Interviewer: The target is a DUF2513 domain-containing protein from Staphylococcus equorum, possibly a single domain of it: MDYFKLYETILLALRNTEIDDGYKLMKHLSYDPYIQKLRSEKDEQIIKKDIFNVVDNALTDNVIKGTRNPTMDEPVYCFKGLSTKGHKYLDLLSDDSNFKKLKKFAKKQGASISAFSLNYLLDNLLQ

The starting binder is a nanobody: EVQLVESGGGVVQPGGSLRLSCVASRITDGSISIAWYRQTPGNQRDWLATIGSSGRTSYADSVKGRFTVSRDNAKNTVYLQMNSLRPEDTALYYCRDWWVGYWGQGTLVTVSS

The predicted pose of the binder on its target:
């Protein structure tokens, strides 16, 4: 799974402030061409976990505005769009040259790219 | 929104079998993924099995080899075949859309001698 492509896909979805909860996000993503490709290649349980790992990271890094509220079952998410940082990161991720630099860095490190915050990667690899 | 109705629960002896049904109003093109869960009182719902839009299946370790999920698109129905049932399989069983789903009322399975 391409973490940066998934991250960009989720930010594009959450830029639309009508997508204001986790159910609306998952409904939107169910029609996304990249997500459909992943569903043909991977266990859907893993894909959903990866989606919410990105959401959790983006909330923690103040890339998206919103809340994550634990419950007995699944967490409840509320979204209020992208922060100013989130819009900036989306612009940087949408540039193919930046995207290629991030992929090259991930290969060089030999580790899961999700081990690094997006802020660290963009600040240290892209000018 | 997809509305899903579980059925087929009942009382069965240990070692027995039961087939649960999940009928959906919106699986006419076979494009959605359906997941089965179960819940005992006071606990979170446990994921059991998923059947994806491509027909790909996956199972929790606790039921692998005993439970089988299948799909009949002509009937808009997903089945959970449960074999070699044990008392610890006693629970309320749910199906829902894996991607976008609300919980229904569930169907009760009781495994007791």
């Amino acid at each position: 799974m391409d973490y940066f492509k998934l991250y960009e896909t989720i930010l594009l979805a959450l830029r639309n402030t009508e997508i204001d909860d986790g159910y609306k996000l998952m409904k939107h993503l169910s029609y996304d061409p990249y997500i459909q490709k992943l569903r043909s290649e991977k266990d859907e349980q893993i894909i959903k976990k990866d989606i919410f790992n990105v959401v959790d990271n983006a909330l923690t890094d103040n890339v998206i505005k919103g809340t994550r509220n634990p419950t007995m079952d699944e967490p409840v998410y509320c979204f209020k769009g992208l922060s100013t940082k989130g819009h900036k990161y989306l612009d940087l991720l949408s540039d193919d040259s930046n995207f290629k630099k991030l992929k090259k860095f991930a290969k060089k490190q030999g580790a899961s790219i999700s081990a690094f915050s997006l802020n660290y990667l963009l600040d240290n690899l892209l000018q | 929104e997809v509305q899903l109705v579980e059925s087929g629960g009942g009382v069965v002896q240990p070692g027995g079998s039961l087939r649960l049904s999940c009928v959906a109003s919106r699986i006419t093109d076979g494009s959605i993924s359906i997941a089965w869960y179960r819940q005992t009182p006071g606990n979170q719902r446990d994921w059991l099995a998923t059947i994806g839009s491509s027909g790909r299946t996956s199972y929790a370790d606790s039921v692998k080899g005993r439970f089988t999920v299948s799909r009949d698109n002509a009937k808009n129905t997903v089945y959970l075949q449960m074999n070699s049932l044990r008392p610890e399989d006693t629970a309320l069983y749910y199906c829902r859309d894996w991607w976008v789903g609300y919980w229904g009322q569930g169907t009760l399975v009781t495994v007791s001698s």

Where do they meet?

Designer: Every structure and every effect on binding discussed here is predicted by computation, not measured. Numbering runs sequentially along each chain, without an antibody scheme.

The site is mostly helical. The binder's Trp99, in CDR3, lies among target Met26, Ser30, Ile35, Arg39, Ile47 and Ile51, while its neighbour Trp98 rests against target Glu44, Gln45 and Lys48. Ser33 in CDR1 hydrogen-bonds to target Arg39 and Glu44. CDR2 meets the target loop at Lys42 and Asp43, and framework Arg45 pairs with target Asp73. This design is our first template, the running best on which each candidate is built.

Interviewer: What does G101N do?

Designer: It ranks worse. Gly101 in CDR3 only grazes target Tyr23, and with asparagine there the binder cannot be placed reliably. That faint original contact does not explain the setback.

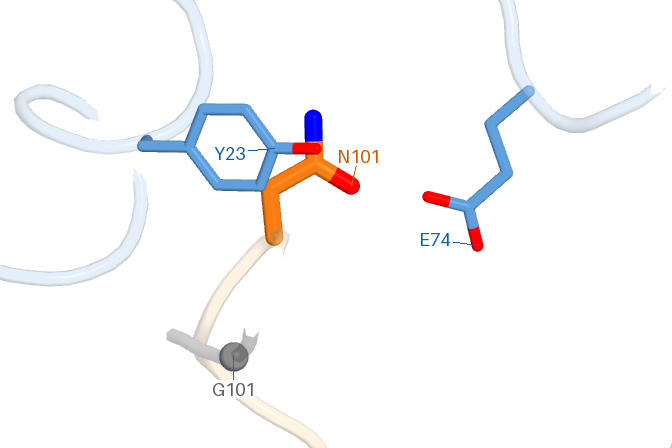
G101N laid onto the template's pose, with the old residue gray, the new one orange, and target Tyr23 and Glu74 blue. In every panel, a dashed line is a polar contact in that particular model; the discussion ignores those that don't recur across predictions.

Interviewer: And W99L, in the same loop?

Designer: This candidate also ranks worse. The binder's Trp99 spans a largely hydrophobic patch and hydrogen-bonds to target Glu44, whereas the leucine version has no dependable placement. Leucine is probably too small to cover the patch, and its side chain cannot donate that bond.

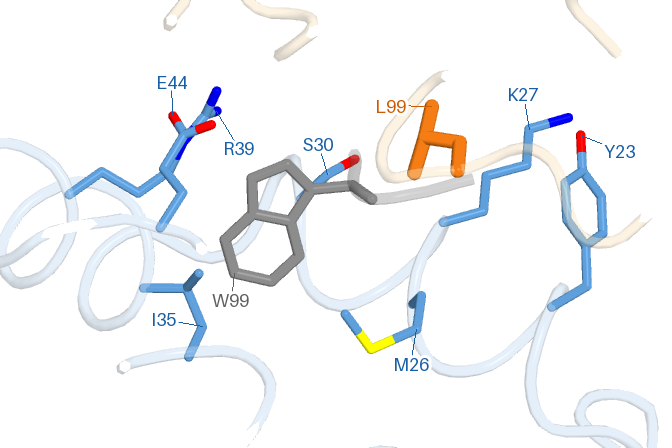
W99L with target residues including Met26, Ile35, Arg39 and Glu44.

Interviewer: How does R96M fare?

Designer: It ranks about the same, so the template stays. Arg96 in CDR3 forms a salt bridge with target Glu74 but sits near the positive target Lys48. Methionine makes no lasting contact. In this candidate, losing an attraction and a repulsion together may roughly balance.

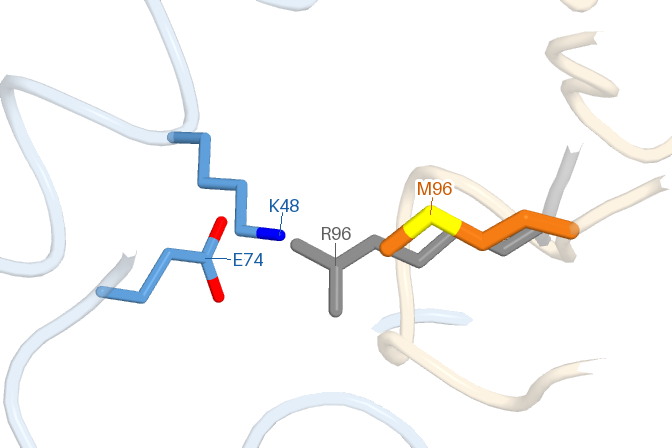
R96M with target Lys48 and Glu74.

Interviewer: What about exchanging aromatics with W98F?

Designer: That ranks far better and becomes the template. Phe98 keeps the packing against target Glu44, Gln45 and Lys48, and its backbone still bonds to Lys48. Tryptophan's hydrogen bond to the target Glu44 backbone goes, while binder Trp99 gains contact with target Leu29. The smaller ring may fit more comfortably against the carbon stretches of these polar side chains.

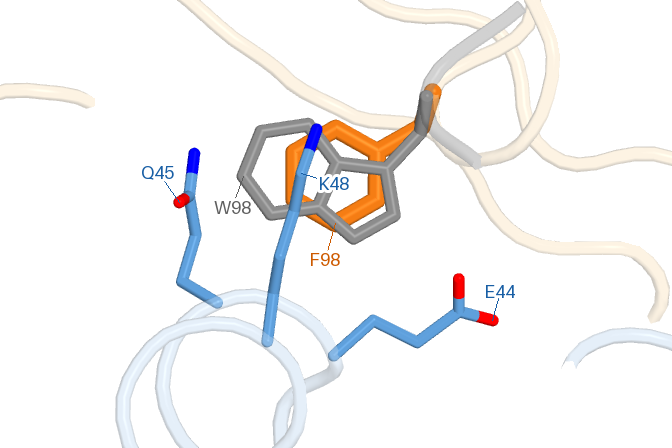
W98F with target Glu44, Gln45 and Lys48.

Interviewer: What happens with S31M/S33A/G101Y?

Designer: The combination ranks far worse. In the template, binder Ser31 and Gly101 brush target Arg39 and Tyr23 respectively, and Ser33 bonds to target Arg39 and Glu44. The candidate has no trustworthy pose. Removing the Ser33 hydroxyl is a plausible cost, but the edits cannot be judged separately.

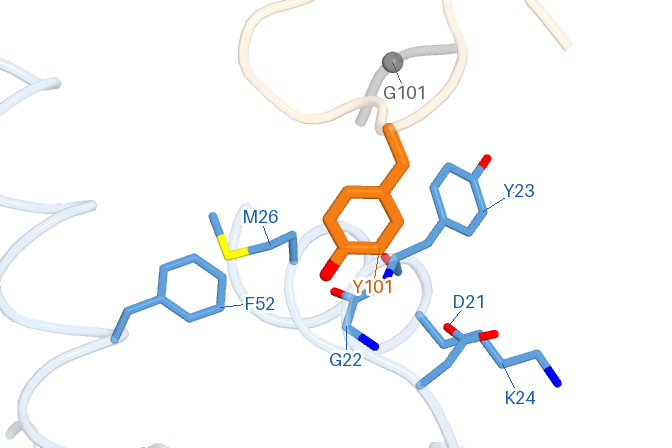
G101Y laid onto the template's pose, with target residues including Tyr23, Lys24 and Met26.

Interviewer: Does Y102I change anything?

Designer: The ranking is essentially level, and the edit is not kept. Either side chain at this CDR3 position leans on target Tyr23. Elsewhere, contacts are traded: target Asp73 pairs with binder Arg96 instead of Arg45, and binder Trp99 gains hydrogen bonds to target Met26 and Lys48 while losing Leu29.

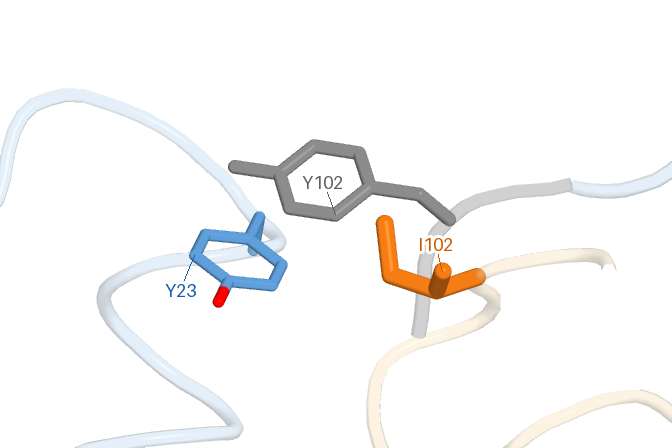
Y102I with target Tyr23.

Interviewer: And F98W/W99F/V100S?

Designer: It ranks far worse. Binder Phe98 and Trp99 cover the target helices and Val100 meets target Tyr23 and Lys27; after the edits, no reliable arrangement emerges. The candidate undoes the earlier gain, shrinks the central ring and replaces a nonpolar side chain with a polar one. Any of these could contribute.

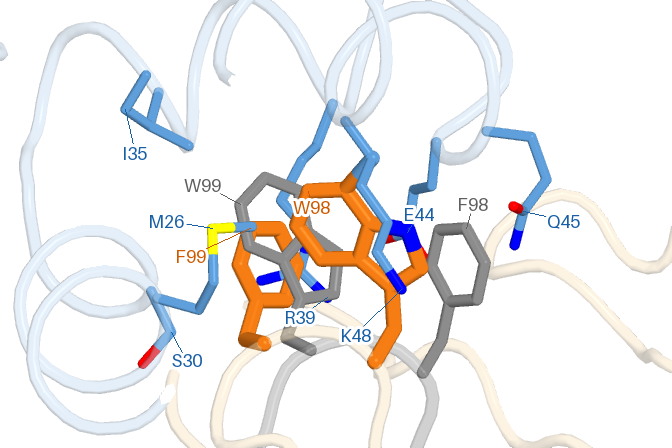
F98W/W99F with target residues including Met26, Ile35, Glu44 and Lys48.

Interviewer: Where does S33A/S58I/G101F land?

Designer: Far worse than the template, with no convincing placement. Alanine cannot make Ser33's bonds to target Arg39 and Glu44. Bulky groups also replace binder Ser58, lightly touching target Asp43 and Gln45, and Gly101, beside target Tyr23. Both candidates containing S33A also put an aromatic at 101, so neither change is isolated.

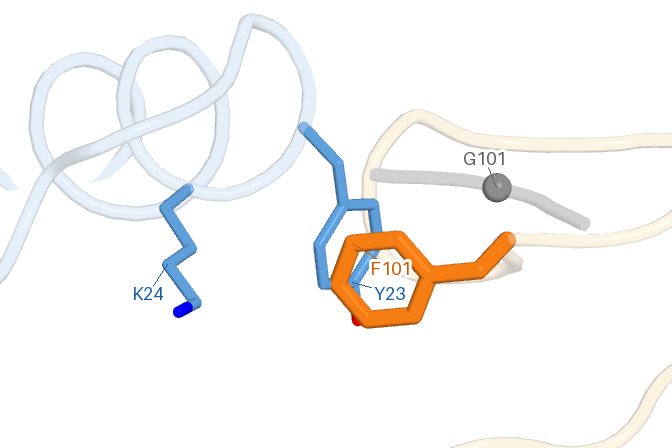
G101F laid onto the template's pose, with target Tyr23 and Lys24.

Interviewer: What does S58L do alone?

Designer: It ranks worse. Leucine in CDR2 turns serine's glancing contact with target Asp43 and Gln45 into packing, and binder Arg56 gains a salt bridge to Asp43. However, hydrogen bonds from binder Ser33 to target Arg39 and from Arg56 to the target Ser40 backbone disappear, as does Trp99's contact with target Leu29. The added bulk may unsettle the surrounding fit.

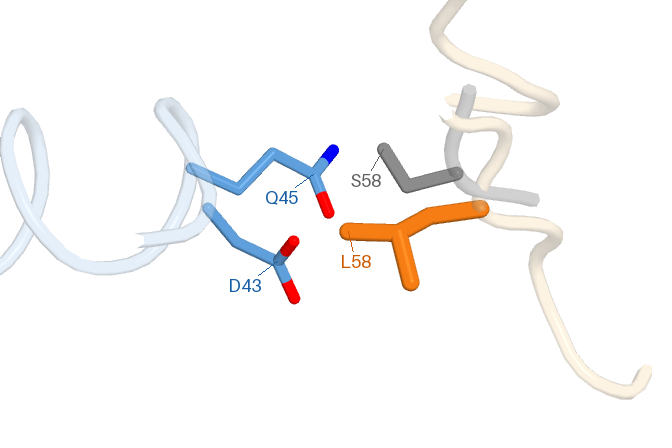
S58L with target Asp43 and Gln45.

Interviewer: And a charge there, S58D?

Designer: That ranks worse too. Aspartate brings a negative charge close to target Asp43, and binder Arg56 again loses its bond to target Ser40. Repulsion is a likely cause, and small, neutral serine seems to suit this spot better than either replacement.

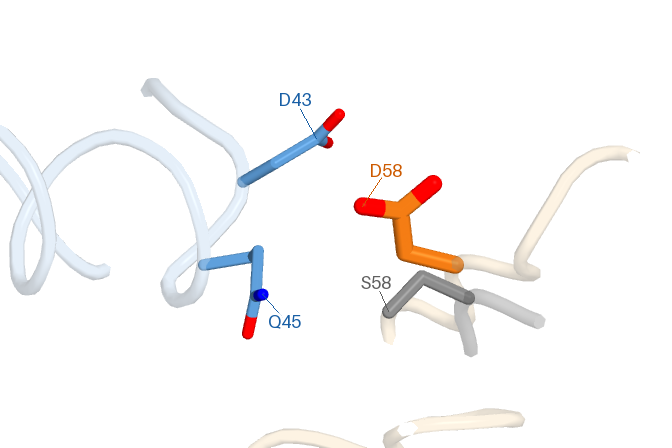
S58D with target Asp43 and Gln45.

Interviewer: How about S33R?

Designer: This one ranks far worse. Serine links target Arg39 and Glu44, whereas arginine leaves the binder's position uncertain. It could in principle pair with the glutamate, but it is probably too long for the space and may repel the target's arginine.

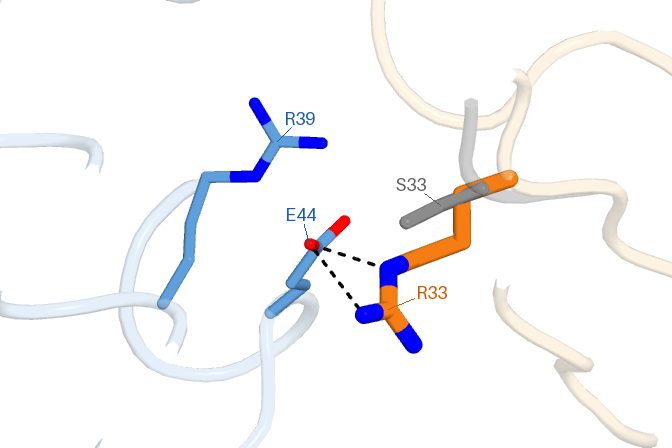
S33R with target Arg39 and Glu44.

Interviewer: What comes of F98Q?

Designer: A worse ranking. Glutamine retains contact with target Gln45 and the backbone bond to Lys48, but loses the ring's packing against Glu44 and Lys48. The pose shifts, and although binder Trp99 gains hydrogen bonds, Ser33 loses its own. The phenyl ring may help hold the binder in register.

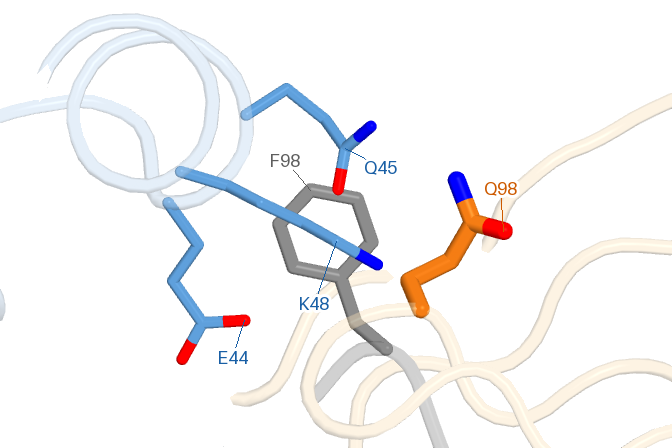
F98Q with target Glu44, Gln45 and Lys48.

Interviewer: And R96I?

Designer: It ranks far worse. Arginine's salt bridge to target Glu74 is removed, along with its charge near Lys48, and no credible pose results. Methionine was tolerated on the earlier template, so charge loss alone seems insufficient. The contacts leave this result unexplained.

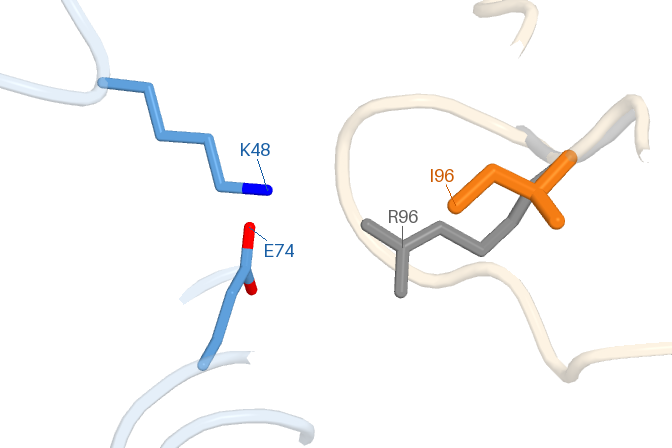
R96I with target Lys48 and Glu74.

Interviewer: What about R56I, in CDR2?

Designer: It ranks better and is carried forward. Arginine's hydrogen bond to the target Ser40 backbone gives way to isoleucine packing against target Lys42 and Asp43. Binder Ser54 gains a bond to the target Arg39 backbone, though framework Arg45 loses its backbone bond to target Asp73. A compact nonpolar side chain may let CDR2 settle against this loop.

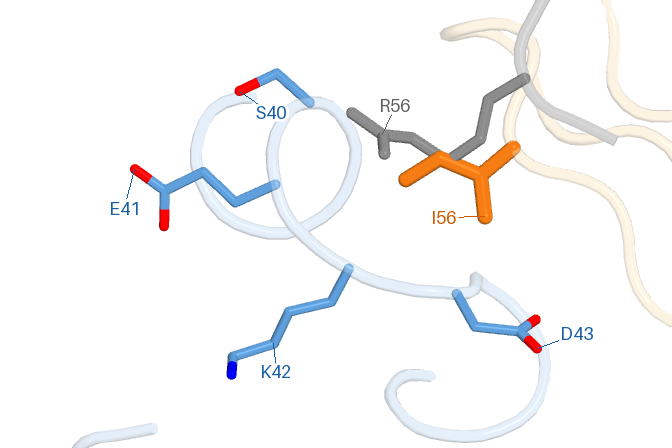
R56I with target Ser40, Glu41, Lys42 and Asp43.

Interviewer: How does T50I compare with that template?

Designer: It ranks better, so Ile50 joins the template. Threonine in CDR2 hydrogen-bonds to target Gln45, whereas isoleucine lies against target Glu44. The edit keeps a branched shape while adding nonpolar surface, and that packing appears to be worth more than the bond.

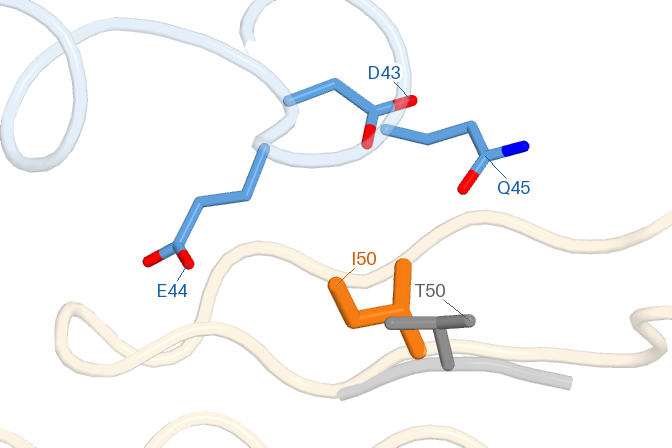
T50I with target Asp43, Glu44 and Gln45.

Interviewer: What does S31G/R96V/G101N give?

Designer: It ranks better, and all three edits are kept. Binder Gly31 skims target Arg39, where serine had no persistent contact. Val96 makes no stable contact, giving up both the bridge to target Glu74 and the repulsion from Lys48. Asn101 hydrogen-bonds to target Asp73 and rests against Glu74, where glycine only grazed Tyr23. Among other changes, binder Ile50 and Ser58 gain contacts with target Gln45, and framework Arg45 loses its salt bridge to target Asp73.

G101N alone ranks worse on the starting design, so context seems to matter. Perhaps shortening residue 96 opens the acidic loop to asparagine, but the template has changed too, and no single edit can take the credit.

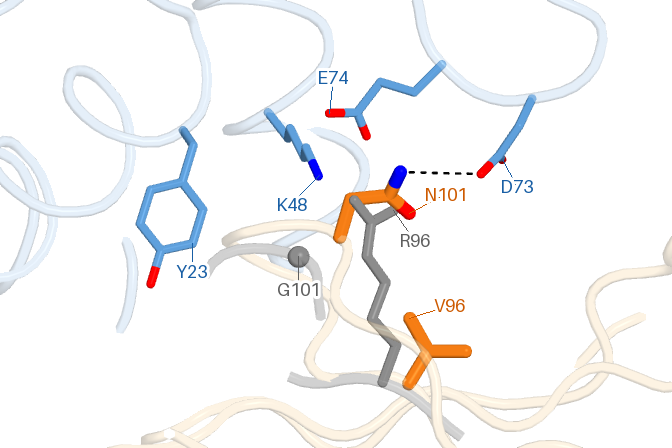
R96V/G101N with target Tyr23, Lys48, Asp73 and Glu74.

Interviewer: And S54D?

Designer: It ranks far worse. Ser54 in CDR2 bonds to the target Arg39 backbone and sits against Ser40. Aspartate instead forms a salt bridge with target Lys27, in a different pose. A carboxylate cannot donate a hydrogen bond as a hydroxyl does, which may be why the original arrangement is lost.

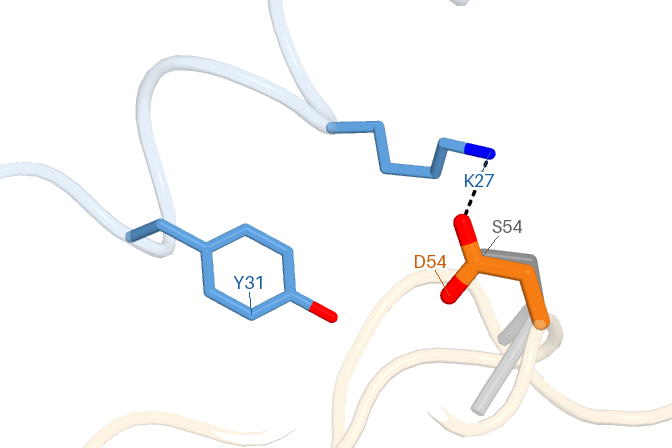
S54D with target Lys27 and Tyr31, the template laid onto the new pose.

Interviewer: Which design is best overall?

Designer: The one carrying S31G/T50I/R56I/R96V/W98F/G101N. It ranks far better than the start, and its interface is predicted with confidence: EVQLVESGGGVVQPGGSLRLSCVASRITDGGISIAWYRQTPGNQRDWLAIIGSSGITSYADSVKGRFTVSRDNAKNTVYLQMNSLRPEDTALYYCVDFWVNYWGQGTLVTVSS

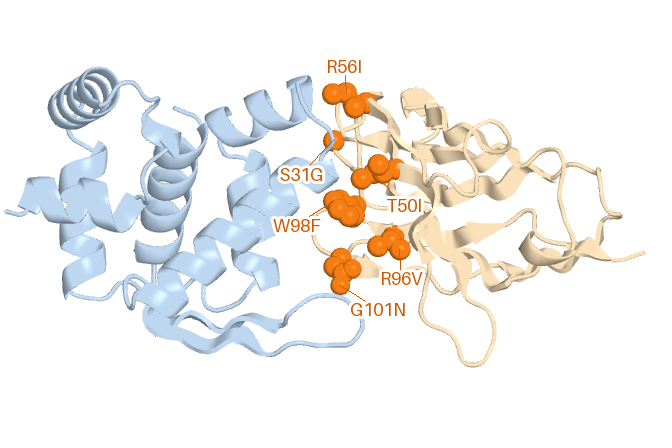
The final complex, with the target pale blue, the binder pale orange and side chains that differ from the start as orange spheres.

Interviewer: What does this target want from a binder?

Designer: The predictions favor two differently sized aromatics in CDR3: tryptophan at 99 over target Met26, Ile35, Ile47 and Ile51, and phenylalanine at 98 against target Glu44, Gln45 and Lys48. Around them, they favor compact nonpolar side chains, even against polar residues. In the final design, binder Ile50 meets target Gln45, Ile56 meets target Glu41 and Lys42, and Val100 meets target Tyr23, Met26 and Lys27.

Small polar residues supply hydrogen bonds: binder Ser33 to target Arg39 and Glu44, Ser53 to target Glu44, Ser54 to the target Arg39 backbone, and Ser58 to target Asp43 and Gln45. Binder Asn101 reaches target Asp73, but is supported only in company with Gly31 and Val96.

The predictions disfavor shrinking Trp99, tryptophan or glutamine at 98, arginine at 33, aspartate at 54 or 58, leucine at 58 and isoleucine at 96. Aromatics at 101 appear only in combinations that rank far worse. A new salt bridge or extra packing is no assurance of better predicted binding when it comes at the expense of the serines' hydrogen bonds.